A proline, the second of two in a row, sits where a loop of the target gives way to a valine-rich strand. The target is a sigma 54 modulation/S30EA-like ribosomal protein from Sphaerotilaceae, possibly a single domain of it, and the binder was a nanobody (VHH). All structures and effects described here come from computational prediction and may not reflect real binding.

Target sequence: MHIEFESRDPATTLLRDTLQQRLRSALRRLAWWVPHARVRLVDDNGPRGGQDKRCQLQLSPRQGPPVVVTAVADDWRTAFERALARAAQGLRRRHARQQDRPLLTGR

Starting binder: EVQLVESGGGLVQPGGSLRLSCAASGFNVYESTLSWVRQAPGKGLEWVSYILDGSSYTNYADSVKGRFTISRDNSKNTLYLQMNSLRAEDTASYYCARQGDGFDNSWVWGQGTLVTVSS

Folding the sequences together gives this model.
């Protein structure tokens, strides 16, 4: 699995290896089917404050469109873990449908 | 309002070429993951290709790899599918789709454009 890490915030530099290792570990049983992933971290800096750390996780299986999930939290790690849980669930469902040649519903 | 309008379909001979366009409004094509999906007469939907948001990363179904090229022009806010070496089995309605945040239930679809490959 090739993992791209994208962030403009220098504070995330130390998270790169940890989040990549966490992603590889979480998806180890699907790694052959998912050759590419991207972790994008964004600080929203909105006027509301609070939950301003955003993580977009994109998982690109060998066949079919990517699974793209975004989560927001007070810190980068929590946002990442939320995105990972949702994306992994969606990926497992799609992998099961792919073996039965499922239809893309558009819904 | 988010809209996608496909064009460029038509009748073409086997071995020919065709370029489909998908004009987008209500969002920037560069900032969205976009797909081409097709439906042959009487068949289910088949994913064809996608291009990632904020990236030049692309992927293709094995059935079209090497023959089809997905691209986008950010200045025209338009997605393209260049189809070369067309075969009869490429006959389908072709749809562009924007993948939303989350799974299948936030996708936006165009109305489709028909491609017929016939000798």
């Amino acid at each position: 699995m090739h993992i791209e890490f994208e962030s403009r915030d220098p504070a995330t530099t130390l998270l790169r290896d940890t989040l990549q290792q966490r992603l590889r570990s979480a998806l180890r049983r699907l790694a052959w089917w998912v050759p590419h992933a991207r972790v994008r971290l964004v600080d929203d800096n909105g006027p509301r404050g609070g939950q301003d750390k955003r993580c977009q996780l994109q998982l690109s299986p060998r066949q079919g469109p990517p699974v793209v999930v975004t989560a927001v939290a007070d810190d980068w790690r929590t946002a990442f873990e939320r995105a990972l849980a949702r994306a992994a669930q969606g990926l497992r469902r799609r992998h099961a449908r792919q073996q039965d040649r499922p239809l893309l519903t558009g819904r | 309002e988010v809209q996608l309008v496909e064009s460029g379909g038509g009748l073409v001979q086997p071995g020919g070429s065709l370029r489909l366009s998908c004009a987008a409004s209500g969002f920037n094509v560069y900032e969205s993951t976009l797909s081409w999906v097709r439906q042959a007469p009487g068949k289910g939907l088949e994913w064809v290709s996608y291009i990632l948001d904020g990236s030049s990363y692309t992927n293709y179904a094995d059935s079209v790899k090497g023959r089809f090229t997905i691209s986008r022009d950010n200045s025209k806010n338009t997605l393209y599918l260049q189809m070369n070496s067309l075969r009869a089995e490429d006959t389908a309605s072709y749809y562009c789709a924007r993948q939303g945040d989350g799974f299948d239930n936030s996708w936006v679809w165009g109305q489709g454009t028909l491609v017929t490959v016939s000798s």

Residues are numbered sequentially along each chain, not by an antibody scheme. Every change was made to the binder.

## Round 1: D53R

The starting design had no reliable pose, so D53 in CDR2 had no contacts that could be trusted. With the D53R variant, binding was expected to decrease relative to the start. Reversing the charge left the pose unresolved, and the starting design was kept.

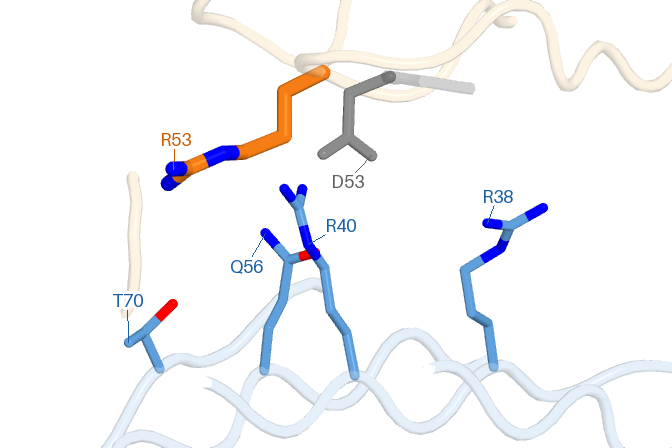
D53R near target R38, R40, Q56 and T70, with the old side chain in gray, the new one in orange and target residues in blue. The close-ups each come from a single predicted structure, whose polar contacts are dashed; the text goes by what most predictions agree on, which may be fewer bonds.

## Round 2: D53E and F103G

D53E lengthened the acidic side chain, while F103G removed an aromatic ring from CDR3. Neither old residue had dependable contacts. The predicted change in binding was a decrease. Again no clear pose emerged to explain the result, and both changes were dropped.

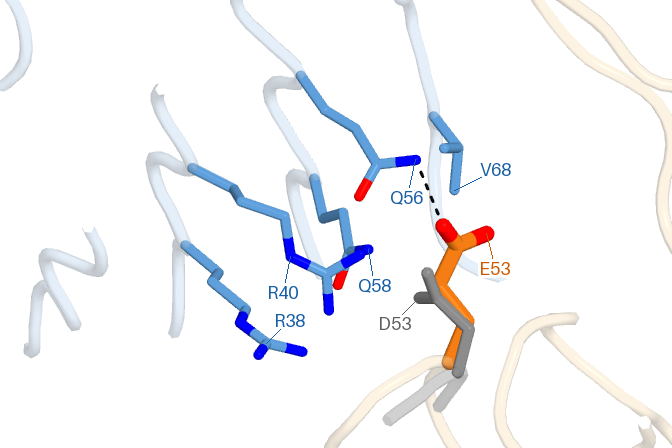
D53E with target R38, R40, Q56, Q58 and V68.

## Round 3: D53S

The same unplaced aspartate became a small, neutral serine. The D53S mutation was predicted to boost affinity, making this the best design so far. A credible pose appeared, with S53 just grazing target R38, Q56 and Q58 on the strands. Since arginine and the acidic residues had not settled the binder, small size or lack of charge probably mattered more than these faint contacts.

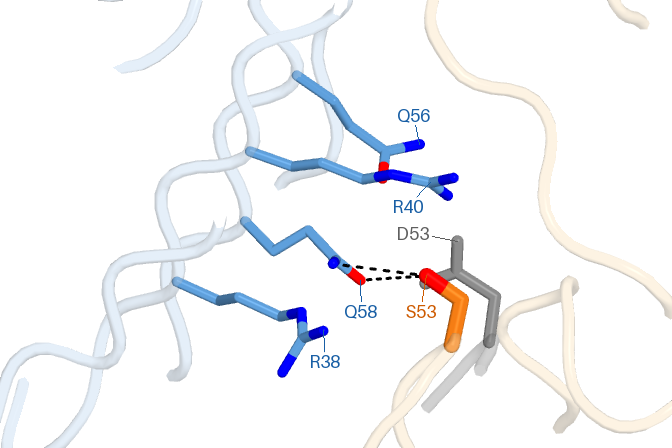
D53S beside target R38, R40, Q56 and Q58.

## Round 4: G54F and S55L

Two CDR2 residues became large and hydrophobic. The backbone of G54 had hydrogen-bonded to target R38, and S55 to target E4. The variant's predicted affinity decreased sharply, and it was set aside. The pose was no longer reliable. Leucine cannot replace serine's hydrogen bond, and phenylalanine may have crowded a turn that relied on glycine, though the two effects could not be separated.

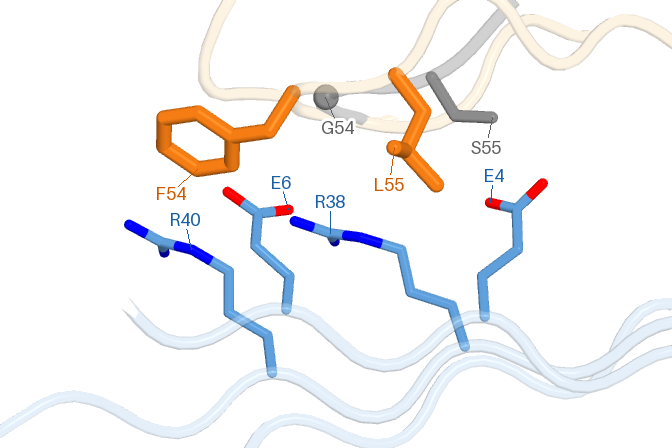
G54F and S55L with target E4, E6, R38 and R40.

## Round 5: Y50F and L52P

In CDR2, Y50 had hydrogen-bonded to target S60 and rested on P65 and P66, while L52 lay against target Q58 and P66. The prediction for Y50F with L52P was a probable, severe impairment, so the round 3 design stayed. No dependable pose remained. Proline removes a backbone NH and restricts the chain, so it may have distorted CDR2, but this round alone could not assign blame.

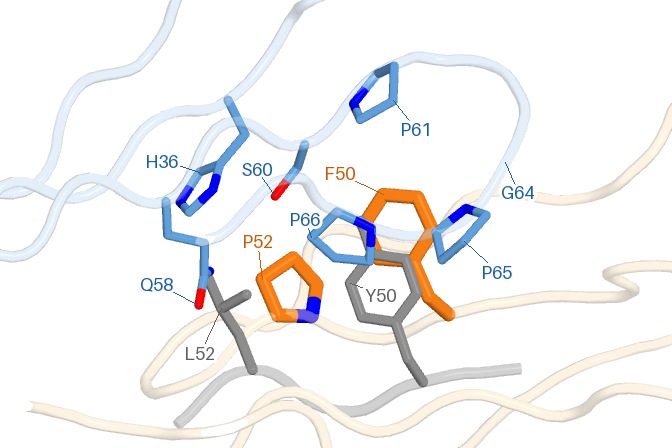
Y50F and L52P near target Q58, S60, P65 and P66.

## Round 6: G102N

G102 in CDR3 had only brushed target V68. Introducing G102N gave tighter predicted binding, and the change was carried forward. N102 formed a backbone-to-backbone hydrogen bond with target V68. Asparagine is less flexible than glycine and may have held CDR3 in a shape suited to pairing with that strand.

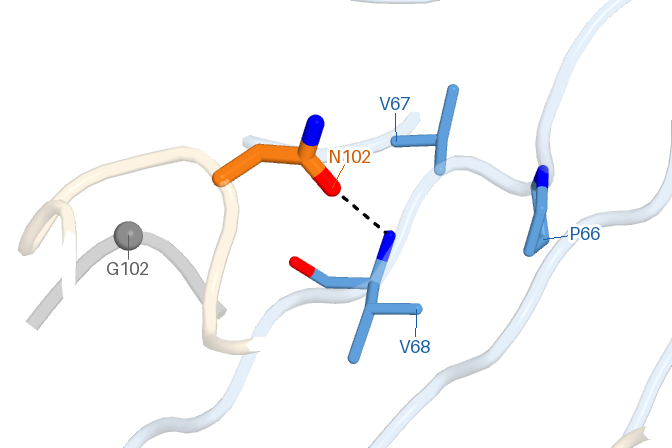
G102N alongside target P66, V67 and V68.

## Round 7: L34I and Y50F

L34 in CDR1 had made no lasting target contact, while Y50 bonded to target S60 and covered P65 and P66. With L34I and Y50F together, binding was expected to increase, and this became the best design so far.

I34 still made no steady contact. F50 gave up the hydrogen bond but stayed on both prolines. Elsewhere, binder L52 gained packing on target R38 and the backbone of binder D62 bonded to target Q63, while binder Q99 lost its packing on target V68. Neither change could be credited alone, but the hydroxyl was evidently dispensable, which pointed to L52P as the likelier problem in round 5.

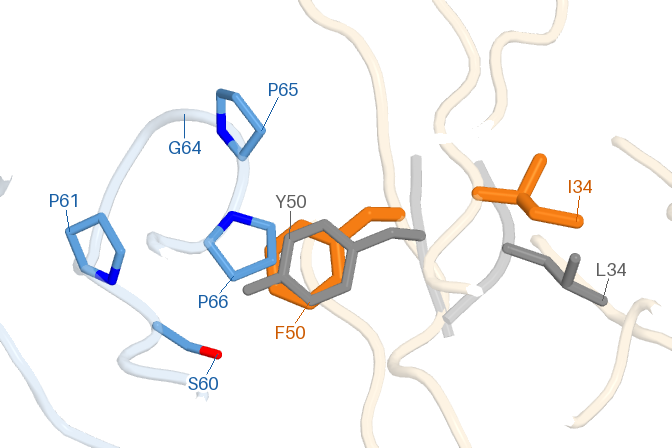
Y50F and L34I, with target S60, G64, P65 and P66.

## Round 8: W107T

Binder W107 in CDR3 had leaned on target P65 and was replaced by the much smaller threonine. The predicted change in binding was essentially none, and W107 was retained. T107 made no persistent contact, suggesting that the tryptophan's packing contributed little.

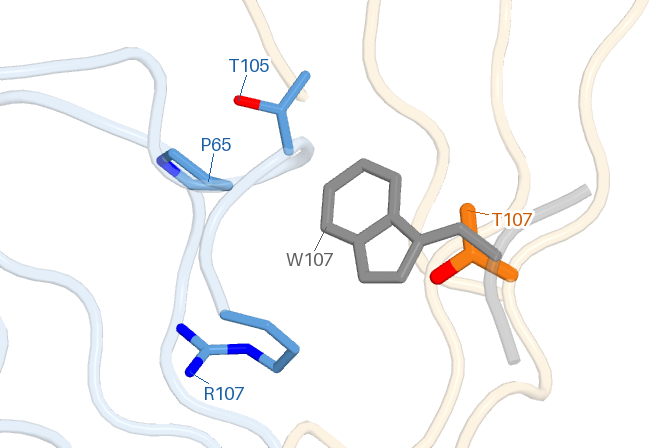
Binder change W107T near target P65, T105 and R107.

## Round 9: F50I and D101N

F50 had covered target P65 and P66, and D101 in CDR3 had hydrogen-bonded to the backbone of target T70. The F50I and D101N mutations were predicted to compromise affinity severely, and neither was kept. The binder lost its defined pose. Flat aromatic rings stack well on proline, which branched isoleucine may have failed to imitate, although a contribution from D101N could not be excluded.

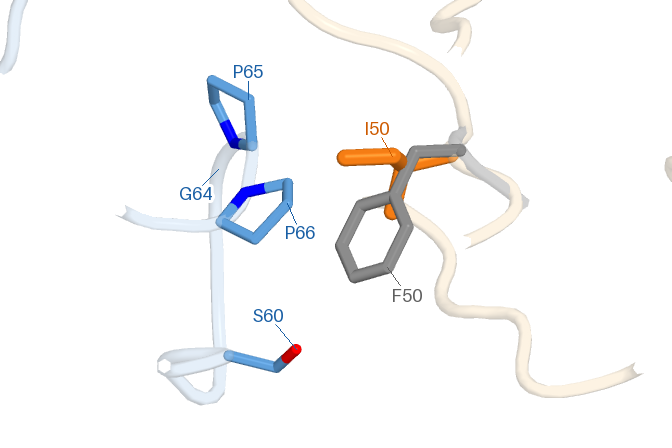
F50I, with the variant laid onto the earlier design's pose, near target S60, G64, P65 and P66.

## Round 10: G54Y and S55N

G54, bonded through its backbone to target R38, became tyrosine, and S55, bonded to target E4, became asparagine. The variant's predicted affinity fell steeply, leaving the round 7 design in place. No trustworthy pose was found. Both replacements could form hydrogen bonds, so taken with round 4, size or backbone shape seemed a likelier obstacle than hydrophobicity.

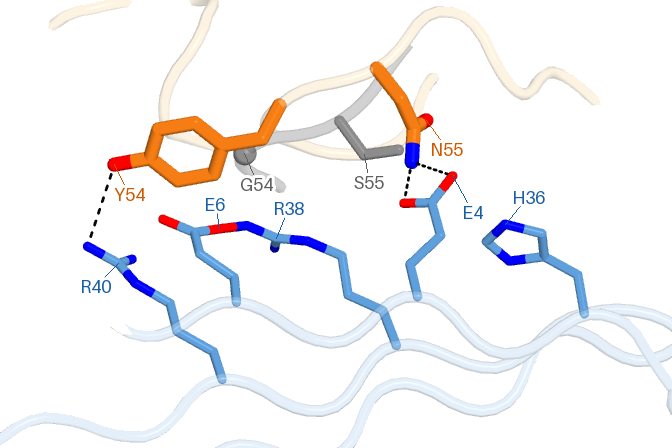
G54Y and S55N with target E4, E6, H36, R38 and R40.

## Round 11: S55R

S55, the partner of target E4, was changed on its own to arginine. The computed verdict on S55R was a probable, large impairment, and serine stayed. The pose became uncertain. Arginine might have paired with the glutamate, but it also brought bulk and positive charge close to target R38. Every replacement at 55 had been larger than serine, suggesting limited room.

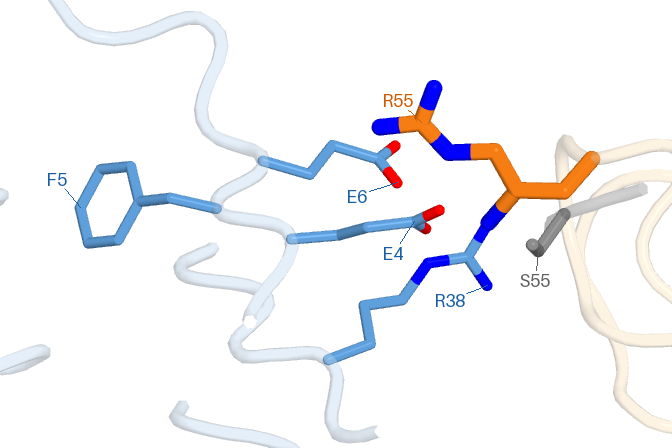
S55R near target E4, F5, E6 and R38.

## Round 12: D101S and F103M

In CDR3, D101 had bonded to the backbone of target T70, and F103 had packed against target V69 and R86. Introducing D101S and F103M left predicted binding about steady, and the pair was not adopted.

S101 made backbone-to-backbone hydrogen bonds with target V69 and T70. M103 lay against target V67, V69 and G90, and its backbone bonded to that of target V68. Main-chain pairing and a flexible hydrophobic side chain apparently stood in for the original charge and ring.

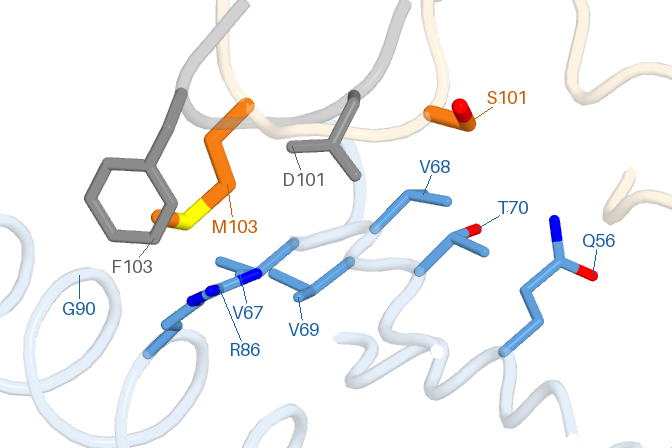
F103M and D101S with target V67, V68, V69, T70, R86 and G90.

## Round 13: T33V, Q99V and D101E

T33 in CDR1 had hydrogen-bonded to target Q58 and touched P66. In CDR3, Q99 had packed on target P66 and bonded to its backbone, and D101 had bonded to the backbone of target T70. With T33V, Q99V and D101E, binding was expected to increase, and all three were carried forward.

V33 packed on target Q58, P66 and V68, and V99 stayed against P66. E101 hydrogen-bonded to target Q56 and T70 while lying across V68. Binder F50, S53 and S55 gained contacts with target S60, R40 and R38, respectively, and binder F103 left target R86. The valines plausibly suited the nonpolar P66 and V68 patch while glutamate reached its polar rim, but no change was isolated.

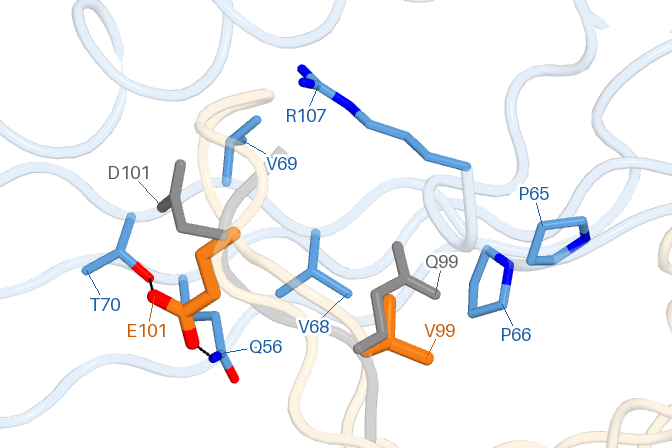
D101E and Q99V with target Q56, P66, V68 and T70.

## Round 14: S35G and S106T

Neither S35 in CDR1 nor S106 in CDR3 had touched the target consistently. The predicted change in binding for S35G with S106T was an increase, giving a new best design so far.

The new residues made no steady contact either. Binder L45 gained packing on target R107, and binder N59 switched its hydrogen bond from the backbone of target R62 to that of G64. Binder F50 and Y60 lost contacts with target S60 and Q63, respectively. These shifts did not clearly explain the gain, which may have been indirect.

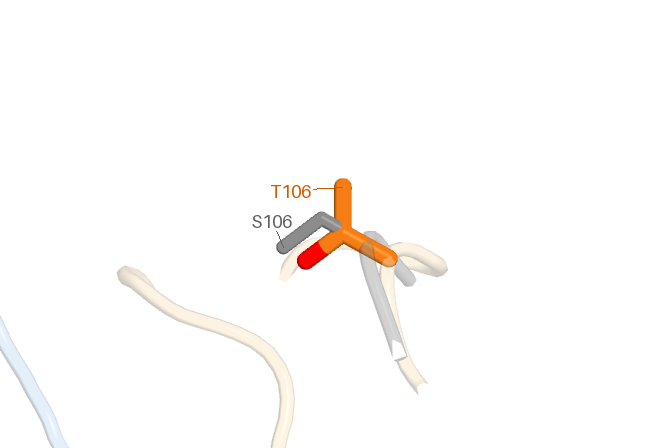
S106T, with no target residue close enough to be drawn.

## Round 15: E101W and F103Y

E101 had bonded to target Q56 and T70 and lain across V68, while F103 packed on target V67, V69 and G90. The E101W and F103Y mutations were predicted to compromise affinity, and both were discarded.

W101 lay against target R40, V42, R54 and Q56, and Y103 moved onto T70. Despite some new contacts elsewhere, binder N102 lost its backbone pairing with target V68, and binder V99 left target P66. The added bulk probably pulled CDR3 out of register with the strand.

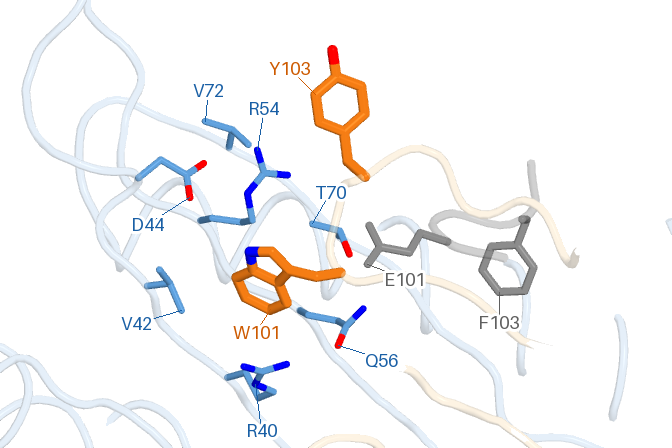
E101W and F103Y, with the old binder laid onto the new pose, near target R40, V42, R54, Q56 and T70.

## Round 16: E31D, L52S and F103Y

E31 in CDR1 had formed a salt bridge with target R40. L52 had packed on target Q58 and P66, and F103 on target V67, V69 and G90. The triple variant's predicted affinity decreased, so the round 14 design stayed.

D31 lost the salt bridge, and S52 only skimmed target H36, Q58 and S60. Binder G54 and S55 also lost contact with target R38. Y103 kept the old packing and added hydrogen bonds to the backbone of target A87 and L91 in the helix. The shorter side chains at 31 and 52 were the likelier cost, though tyrosine was never tested alone.

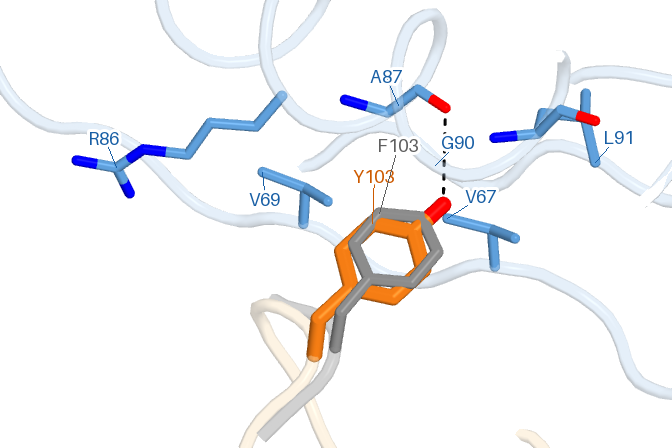
F103Y among target V67, V69, R86, A87, G90 and L91.

## Round 17: Y57N and G100I

Y57 in CDR2 had rested on target H36 and S60, and G100 in CDR3 had made glancing contact with target V68. The prediction for Y57N with G100I was a probable, major impairment, and neither was kept.

N57 traded its packing for a hydrogen bond to target E4, and I100 found no steady partner. Binder L45, N59 and V99 lost contacts with target R107, G64 and P66, respectively. Losing the ring, stiffening CDR3, or both may have loosened the interface.

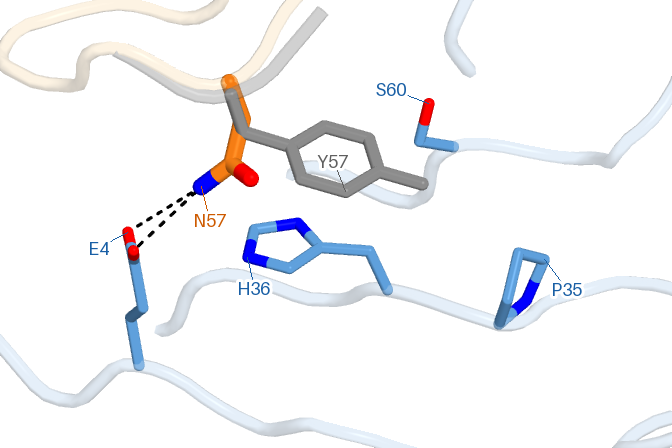
Y57N with target E4, P35, H36 and S60.

## The best design and what the target favors

The best design overall came from round 14, combining T33V, L34I, S35G, Y50F, D53S, Q99V, D101E, G102N and S106T. It had a confidently modelled interface and far better predicted binding than the start.

Final binder: EVQLVESGGGLVQPGGSLRLSCAASGFNVYESVIGWVRQAPGKGLEWVSFILSGSSYTNYADSVKGRFTISRDNSKNTLYLQMNSLRAEDTASYYCARVGENFDNTWVWGQGTLVTVSS

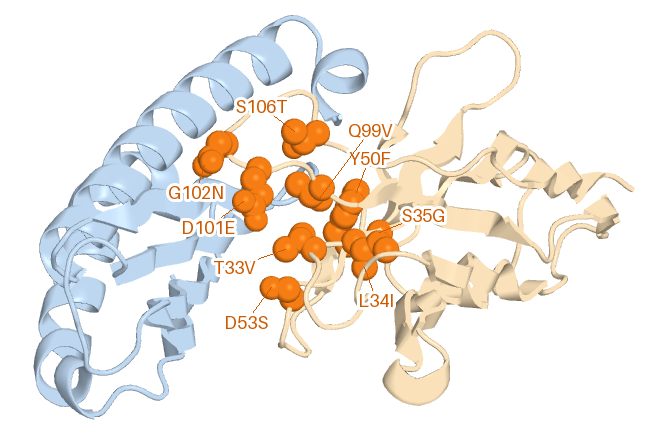
The final complex, with the target in pale blue, the binder in pale orange and side chains that differ from the start as orange spheres.

The predictions favored nonpolar cover over target P65, P66 and V68: an aromatic ring at binder position 50, leucine at 52 and valines at 33 and 99, supported by framework W47 on the target loop. Along the target's V67 to T70 strand, they favored binder N102 for backbone pairing, glutamate at 101 to reach target Q56 and T70, and a hydrophobic residue at 103, such as phenylalanine or methionine, between strand and helix.

Facing target E4, R38 and Q58, they favored a compact serine, glycine and serine at binder positions 53 to 55. The best design also kept binder E31 paired with target R40, and binder Y57 on target H36 and S60. Binder W107 appeared replaceable.

The predictions argued most directly against charge at binder position 53 and arginine at 55. With less certainty, since these changes came in combinations, they disfavored aromatics at 54, proline at 52, isoleucine at 50 or 100, tryptophan at 101, and shorter side chains at 31, 52 or 57.